The target is 2-isopropylmalate synthase from Enterobacteriaceae.

Target sequence: MVEAAINAGATTINIPDTVGYTMPFEFAGIISGLYERVPNIDKAIISVHTHDDLGLAVGNSLAAVHAGARQVEGAMNGIGERAGNCSLEEVIMAIKVRKDILNVHTAINHQEIWRTSQLVSQICNMPIPANKAIVGSGAFAHSSGIHQDGVLKNRENYEIMTPESIGLNQIQLNLTSRSGRAAVETSHG

Starting minibinder sequence: MTPEERAERAEVRRQVRELLRLYKRMGLTPPMTEEIENGSREEVTRLLSEPPATFDPDGRAAQ

In silico complex, binder last:
């Protein structure tokens, strides 16, 4: 099927995890298997589309990229059916922070992430959970020097993600952190 | 359409036009432009939720 599609002119082959139950090493094996078994695979790129039903959409997409996929399909804030699509902002920032092991780059302007995420949330009337990775109001809540120093001492090869990495300035970070903390304490107890 | 519905539709359109500009600045391929700019909030949400935006990790144009 894949070989025939490429012979017919397809330049992008989409490999989905539509049910959202695939494990990352399993999904990586599917991708690497295409490179092993499809004779003309070099004439196309592999694109992946993952769902988050077990909370693995980002992990599966990253595993696929590591195995050779070169396009990721998803949505800002991970919106979509059921538990949602792969959160593009999380994949983008994982690639930026961990290019040392993923061995890929992205030309995505990650400094537009915060504004884009906020606008998607507003348009869709779908609030972002406070503890959501990258774009949650609490994602940088403990960015004090003491906490960051502890992380740096244990992870010498990582590019450190900062609020500015996603376009979040210090004034917005302070207001977002206080609002998120207060909202969580009032709502949840 | 009531005045309130018209106002909401106009606000959604304004926000969507800004979102498309941000997608372009960020480097995401948006799902579609004409239908999404003229949609209700529900239609826009569906279009943003279908798979949809893409990016290439390498960012290289066929080099």
């Amino acid at each position: 099927m894949v070989e025939a599609a490429i012979n017919a002119g397809a330049t992008t082959i989409n490999i989905p995890d539509t049910v959202g139950y695939t494990m990352p090493f399993e999904f990586a094996g599917i991708i690497s298997g295409l490179y092993e078994r499809v004779p003309n695979i070099d004439k196309a790129i592999i694109s992946v589309h993952t769902h988050d039903d077990l909370g693995l959409a980002v992990g599966n997409s990253l595993a696929a990229v590591h195995a050779g996929a070169r396009q990721v399909e998803g949505a800002m804030n991970g919106i979509g059916e059921r538990a949602g699509n792969c959160s593009l902002e999380e994949v983008i920032m994982a690639i930026k922070v961990r290019k040392d092991i993923l061995n890929v780059h992205t030309a995505i302007n990650h400094q537009e992430i915060w504004r884009t995420s906020q606008l998607v949330s507003q348009i869709c009337n779908m609030p972002i959970p406070a503890n959501k990775a990258i774009v949650g109001s609490g994602a940088f809540a403990h960015s004090s020097g003491i906490h960051q120093d502890g992380v740096l001492k244990n992870r010498e090869n990582y590019e450190i993600m900062t609020p500015e990495s996603i376009g979040l300035n210090q004034i917005q970070l302070n207001l977002t952190s206080r609002s998120g903390r207060a909202a969580v304490e009032t709502s949840h107890g | 359409m009531t005045p309130e519905e018209r106002a909401e539709r106009a606000e959604v359109r304004r926000q969507v036009r800004e979102l498309l500009r941000l997608y372009k600045r960020m480097g995401l391929t948006p799902p579609m432009t004409e239908e999404i700019e003229n949609g209700s909030r529900e239609e826009v949400t569906r279009l943003l939720s279908e798979p949809p935006a893409t990016f290439d990790p390498d960012g290289r144009a066929a080099q």

All structures and binding effects are computed, not measured, and may be mistaken.

## Step 1: L22Y, L28G, R41W

Binder L22 rests against target R115 and T116, loop residue L28 against M76, L88 and I108, and R41 hydrogen-bonds to the target backbone at Q122 and I123. For this variant, we expect much weaker binding than for the starting sequence, which remains the working design. Y22 adds target L119, but G28 only grazes I108 and W41 trades its hydrogen bonds for packing on I123. Either loss could be responsible.

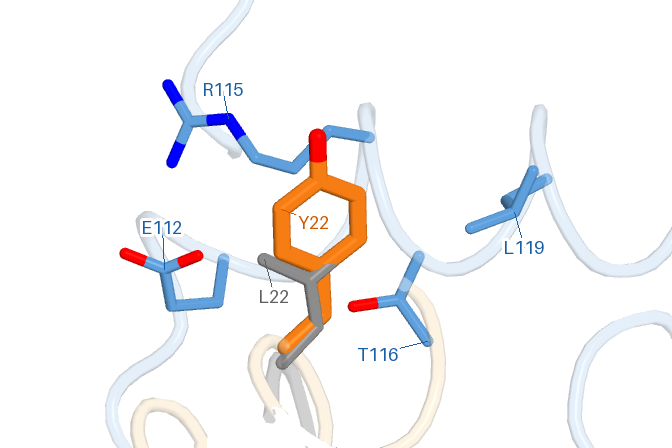
L22Y near target E112, R115, T116 and L119, with the old side chain gray, the new one orange and target residues blue. These views use one predicted model apiece and draw its polar contacts as dashes; the text follows the consensus of the predictions, so the two can differ.

## Step 2: M26E, L48N, D58E

Binder M26, in the first helix, sits among target M76, I108, E112, I113 and T116. L48 makes only glancing contacts, and D58 pairs with the backbone of target H105. Together, these changes are predicted to impair binding severely. No reliable bound structure emerges; a charge in M26's largely nonpolar site is a plausible cause.

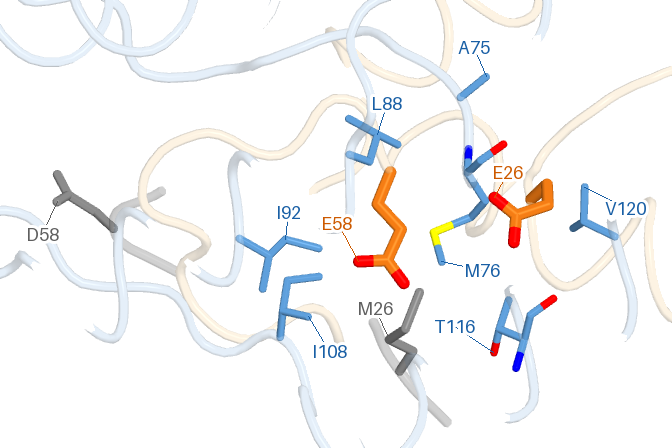
M26E and D58E overlaid on the earlier pose, with target M76, L88, I108 and T116.

## Step 3: G27V, R41Y, F55Y

Binder G27 grazes target I108, R41 bonds to the target backbone, and strand residue F55 fills a pocket of target V72, L88, V91, I92, I95 and I108. Predicted association is strongly disfavored relative to the working design. The variant cannot be placed confidently. A hydroxyl may suit that hydrophobic pocket poorly, although the other changes could contribute.

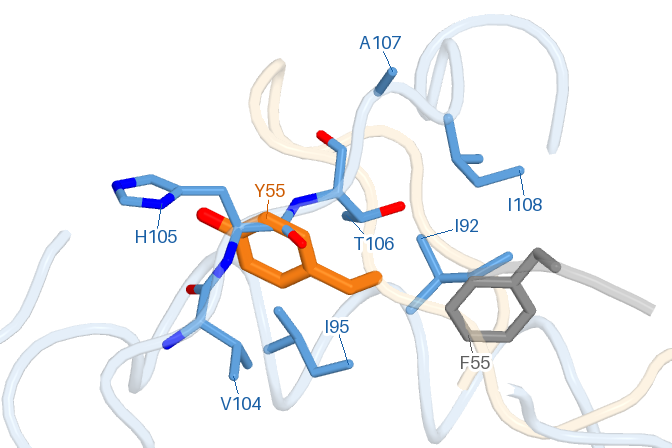
F55Y overlaid on the earlier pose, near target I92, I95, T106 and I108.

## Step 4: R25Y

Binder R25, in the first helix, forms a salt bridge with target E112 but lies near the like-charged R115. In the R25Y variant, the modelled interaction is preserved, and the working design stands. Tyrosine still leans on E112, and binder D56 and D58 gain hydrogen bonds. These gains and the relieved repulsion may offset the lost salt bridge.

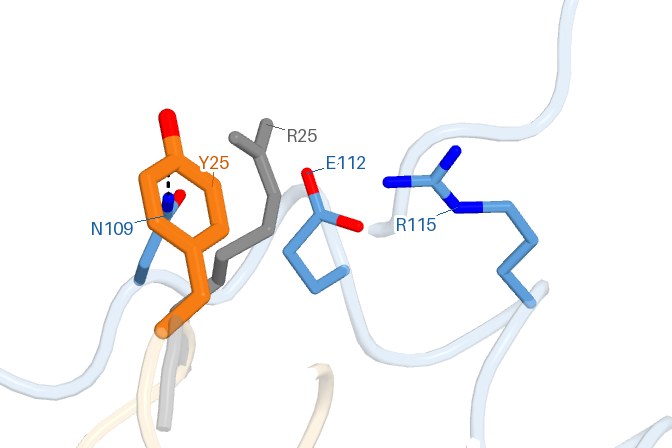
R25Y beside target N109, E112 and R115.

## Step 5: E18D

Binder E18 lies against target L119. With E18D, predicted binding holds steady, and the change is not kept. The shorter aspartate scarcely reaches L119, suggesting that this contact contributes little.

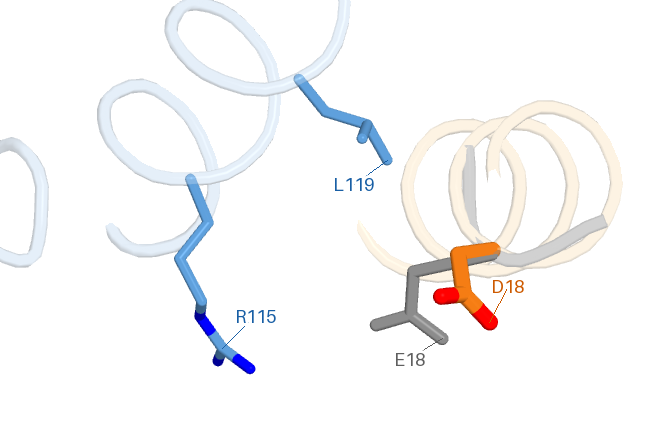
E18D beside target R115 and L119.

## Step 6: E18Q, L28K, F55L

Binder E18 touches target L119, L28 covers target M76, L88 and I108, and F55 occupies the hydrophobic pocket. We expect this variant to bind more weakly than the working design. Q18 keeps its contact, but K28 retains only target L88, and L55 has no stable partner. Reduced nonpolar packing at either position probably explains the decline.

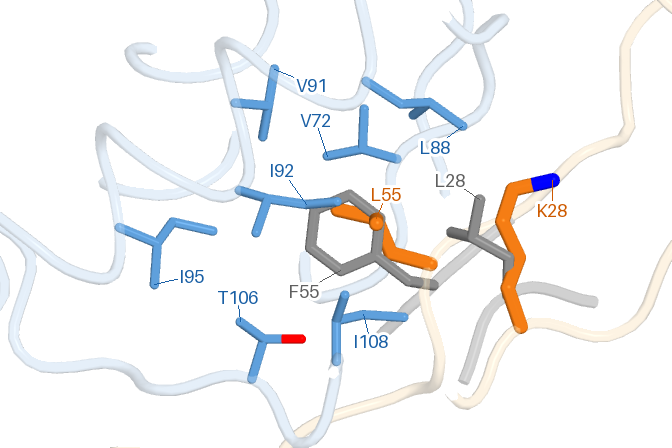
F55L and L28K among target V72, L88, V91, I95 and I108.

## Step 7: M26E, T45L, S49D

Binder M26 fills its site beside target M76 and I108. In the third helix, T45 meets target C124, while S49 touches target I79 and bonds through its backbone to N85. These changes are predicted to impair binding greatly. The bound arrangement is uncertain, but the recurrence of M26E from step 2 suggests that burying a carboxylate is costly.

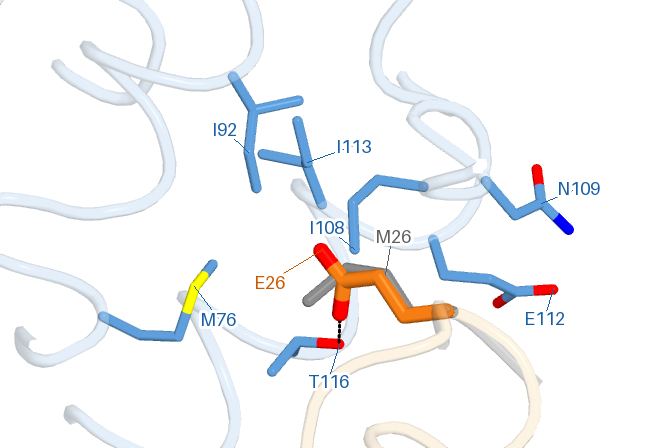
M26E among target M76, I108, E112, I113 and T116.

## Step 8: Y23L, R25L, P57S

Binder Y23 contacts target M76 and T116, and R25 pairs with target E112. Loop residue P57 touches target V65, R70, I95 and V104 and bonds to the T106 backbone. Predicted association is on par with the working design, which is retained. L23 only brushes target T116, L25 still touches E112, and S57 keeps V104 while its backbone bond moves to R70. The lost contacts appear dispensable in this combination.

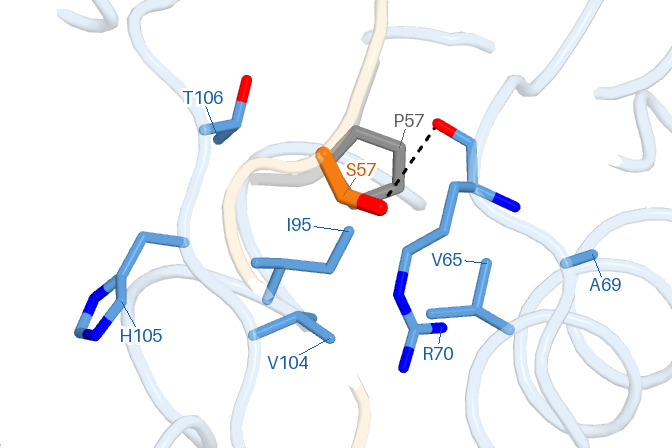
P57S near target V65, R70, V104 and T106.

## Step 9: T54S

Binder T54 lies in the strand, against target Q71 and E73. In the T54S variant, the modelled interaction is strengthened, and this becomes the working design. Serine keeps both contacts, and binder D56 now touches and hydrogen-bonds to target Q71. Removing the methyl group may let the strand settle more favorably; the hydrogen bond alone is an unlikely explanation, since it also appears in step 4.

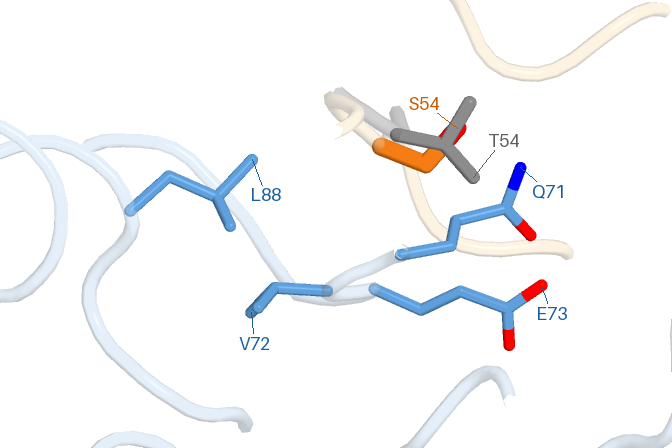
T54S beside target Q71, V72 and E73.

## Step 10: E18R, Y23I, M26N

Binder E18 now forms a salt bridge with target R115, Y23 contacts target M76 and T116, and M26 fills the adjoining site. With these changes, predicted binding deteriorates sharply. R18 loses the salt bridge and I23 loses steady contact. N26 hydrogen-bonds to target T116 but gives up M76, I108 and I113, suggesting that a polar bond cannot replace the buried methionine.

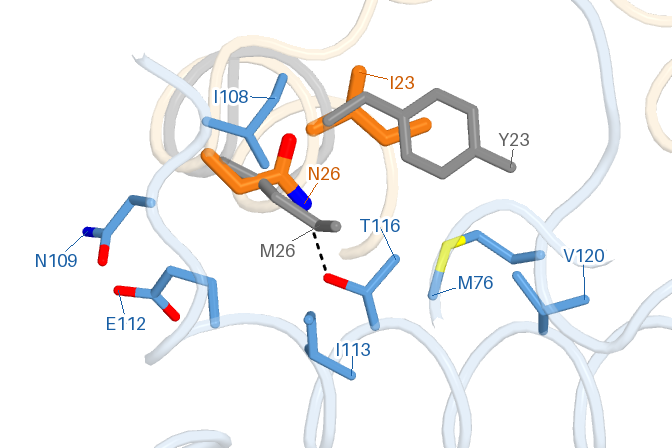
M26N and Y23I near target M76, I108, I113 and T116.

## Step 11: L28I, I36L, P57V

Binder L28 covers target M76, L88 and I108, while I36, in the second helix, has no stable target contact. P57 lies against target V65, R70, Q71, V72, I95 and V104. We expect stronger binding for this variant, and all three changes enter the working design. I28 keeps target M76 and L88, and L36 remains unengaged. V57 touches fewer residues but bonds to the backbone of target R70. Valine offers the amide hydrogen that proline lacks, which may help, although S57 makes the same bond in step 8 without a net gain.

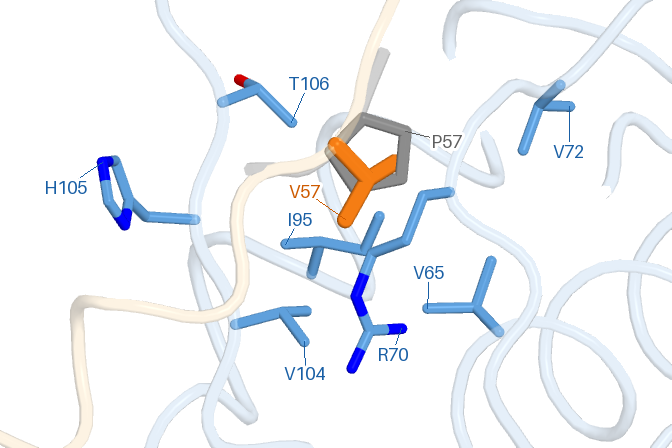
P57V near target V65, R70, I95 and V104.

## Step 12: Y23R, V44A, D56Q

Binder Y23 rests on target M76 and T116, V44 grazes target I123, and D56 hydrogen-bonds to target Q71. Introduced together, these changes are predicted to impair binding severely. R23 scarcely reaches T116, A44 still grazes I123, and Q56 touches Q71 without the bond. Because step 8 tolerates similar contact loss at position 23, the contacts explain little; arginine's charge near a nonpolar surface may matter.

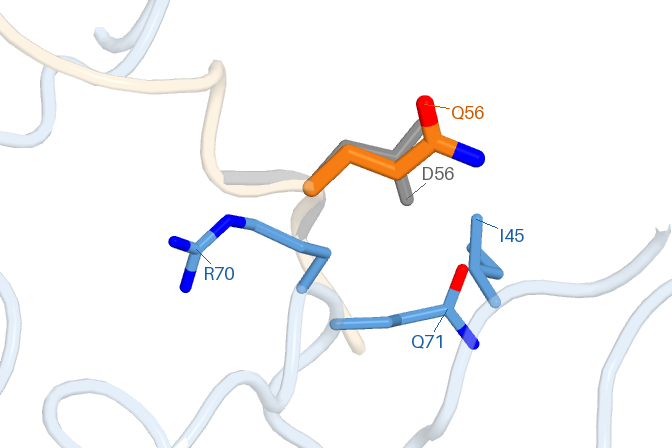
D56Q beside target I45, R70 and Q71.

## Step 13: M26R, R41N, A53T

Binder M26 occupies its nonpolar site, R41 bonds to the backbone of target Q122 and I123, and A53 pairs with the backbone of target G74. Computed association is heavily disfavored relative to the working design. No dependable pose is found. A buried charge, lost hydrogen bonds or crowding along the strand could each contribute.

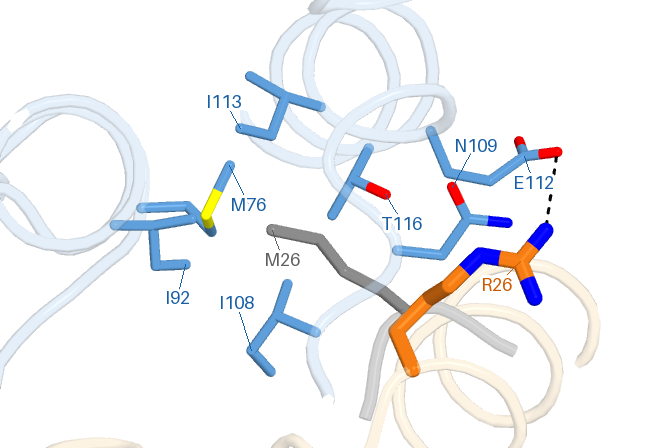
M26R among target M76, I108, E112, I113 and T116.

## Step 14: R25H, D56A, V57I

Binder R25 pairs with target E112, D56 bonds to target Q71, and V57 contacts target V65, R70 and V104. The modelled interaction is preserved, and the changes are not adopted. H25 hydrogen-bonds to target N109 and E112, A56 loses the Q71 bond, and I57 additionally reaches I95. Gains and losses may cancel.

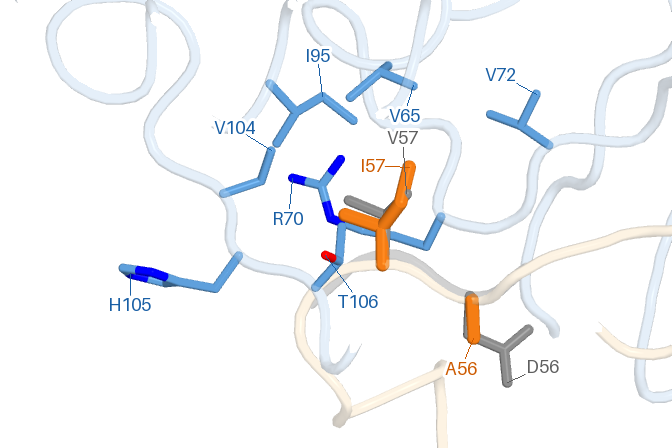
V57I and D56A near target V65, R70, I95 and V104.

## Step 15: F55S

Binder F55 pairs with the backbone of target V72 and buries its ring in the surrounding pocket. With F55S, predicted binding deteriorates relative to the working design. Serine keeps the backbone bond but packs only against target I108. This isolated change indicates that filling the pocket matters beyond strand pairing.

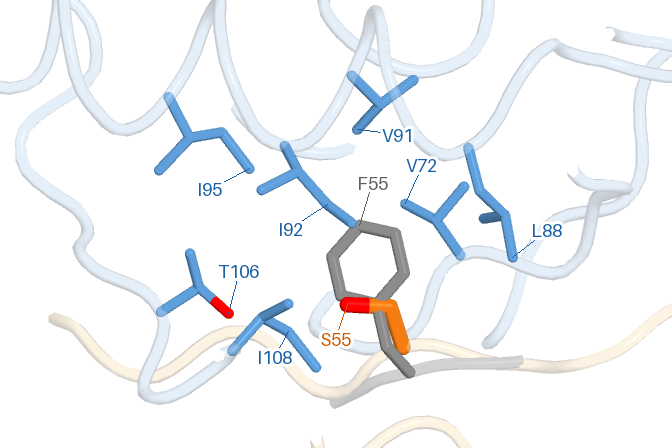
F55S among target V72, L88, V91, I92, I95 and I108.

## Step 16: E8D, S49L, P51E

Binder S49 touches target I79 and bonds through its backbone to target N85; E8 and P51 have no steady target contacts. We expect this variant to bind more strongly, and it becomes the working design. L49 loses the N85 bond but spans target I79, G80 and M126, and binder L48 now meets target C124. D8 and E51 remain unengaged, so the added hydrophobic packing is the likeliest cause, though it is not tested alone.

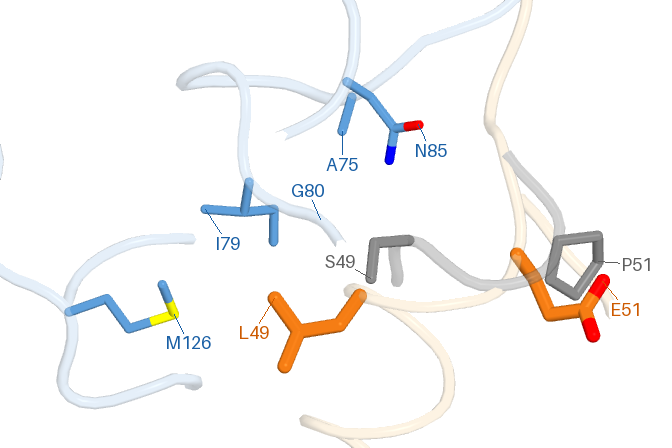
S49L and P51E near target I79, G80, N85 and M126.

## Step 17: L19Y, L48Y, D58N

Binder L19 nestles against target L119, V120 and I123, L48 meets target C124, and D58 bonds to target H105. These changes are predicted to impair binding. Y19 keeps only V120 and Y48 loses steady contact, while N58 preserves the backbone pairing. The tyrosines are probably too bulky for sites that accommodate leucine.

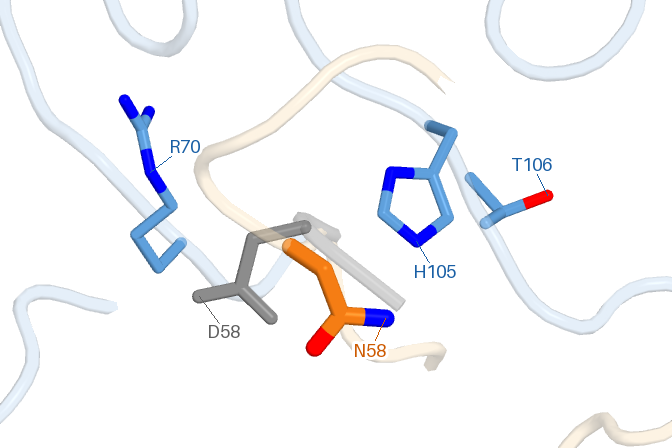
D58N beside target R70, H105 and T106.

## Step 18: R41I, A53G, V57A

Binder R41 and A53 bond to the target backbone at I123 and G74, respectively, and V57 contacts target V65, R70 and V104. Predicted association is strongly disfavored relative to the working design. I41 disengages, while G53 and A57 keep their backbone bonds, with A57 packing only against V104. The lost arginine bond and a more flexible strand may matter most, since step 8 tolerates a small residue at position 57.

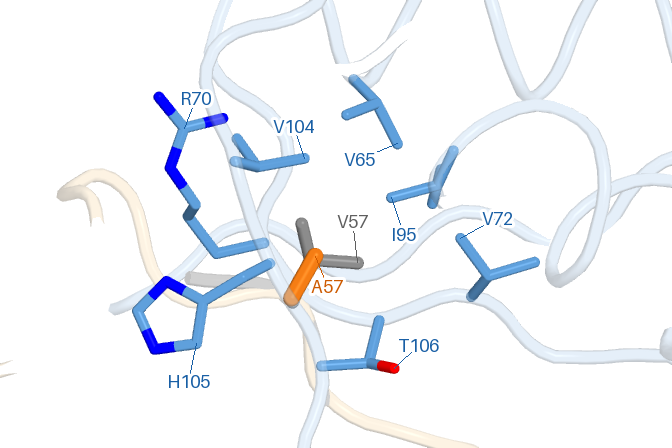
V57A near target V65, R70, I95 and V104.

## The final design and what the target favors

The best design is that of step 16, carrying E8D, L28I, I36L, S49L, P51E, T54S and P57V. It is predicted to bind far better than the starting design, and its interface is modelled with confidence.

Final sequence: MTPEERADRAEVRRQVRELLRLYKRMGITPPMTEELENGSREEVTRLLLEEPASFDVDGRAAQ

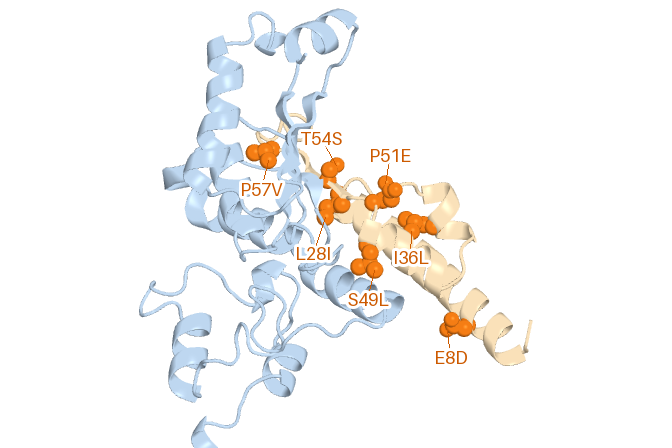
The final complex, with the target pale blue, the binder pale orange and side chains that differ from the start as orange spheres.

The predictions favor hydrophobic anchors combined with backbone pairing. The clearest anchor is binder F55, in the pocket around target V72, L88 and I95. Binder M26 appears to be another: every charged or polar replacement accompanies a large predicted loss, though always alongside other changes. Aliphatic side chains suit binder positions 19, 28, 48 and 49, which cover nonpolar target surface including M76, I79, V120 and C124.

Binder positions 53, 55, 57 and 58 pair with the target backbone, with serine favored at 54 and valine or isoleucine fitting at 57. R41, which bonds to the backbone of target I123, is likely worth keeping, although no step isolates it. Binder positions 18 and 25 are more permissive. The predictions argue against charge at 26 and a small side chain at 55, and, less certainly, against tyrosine at 19, 48 or 55, arginine at 23, and glycine or lysine at 28.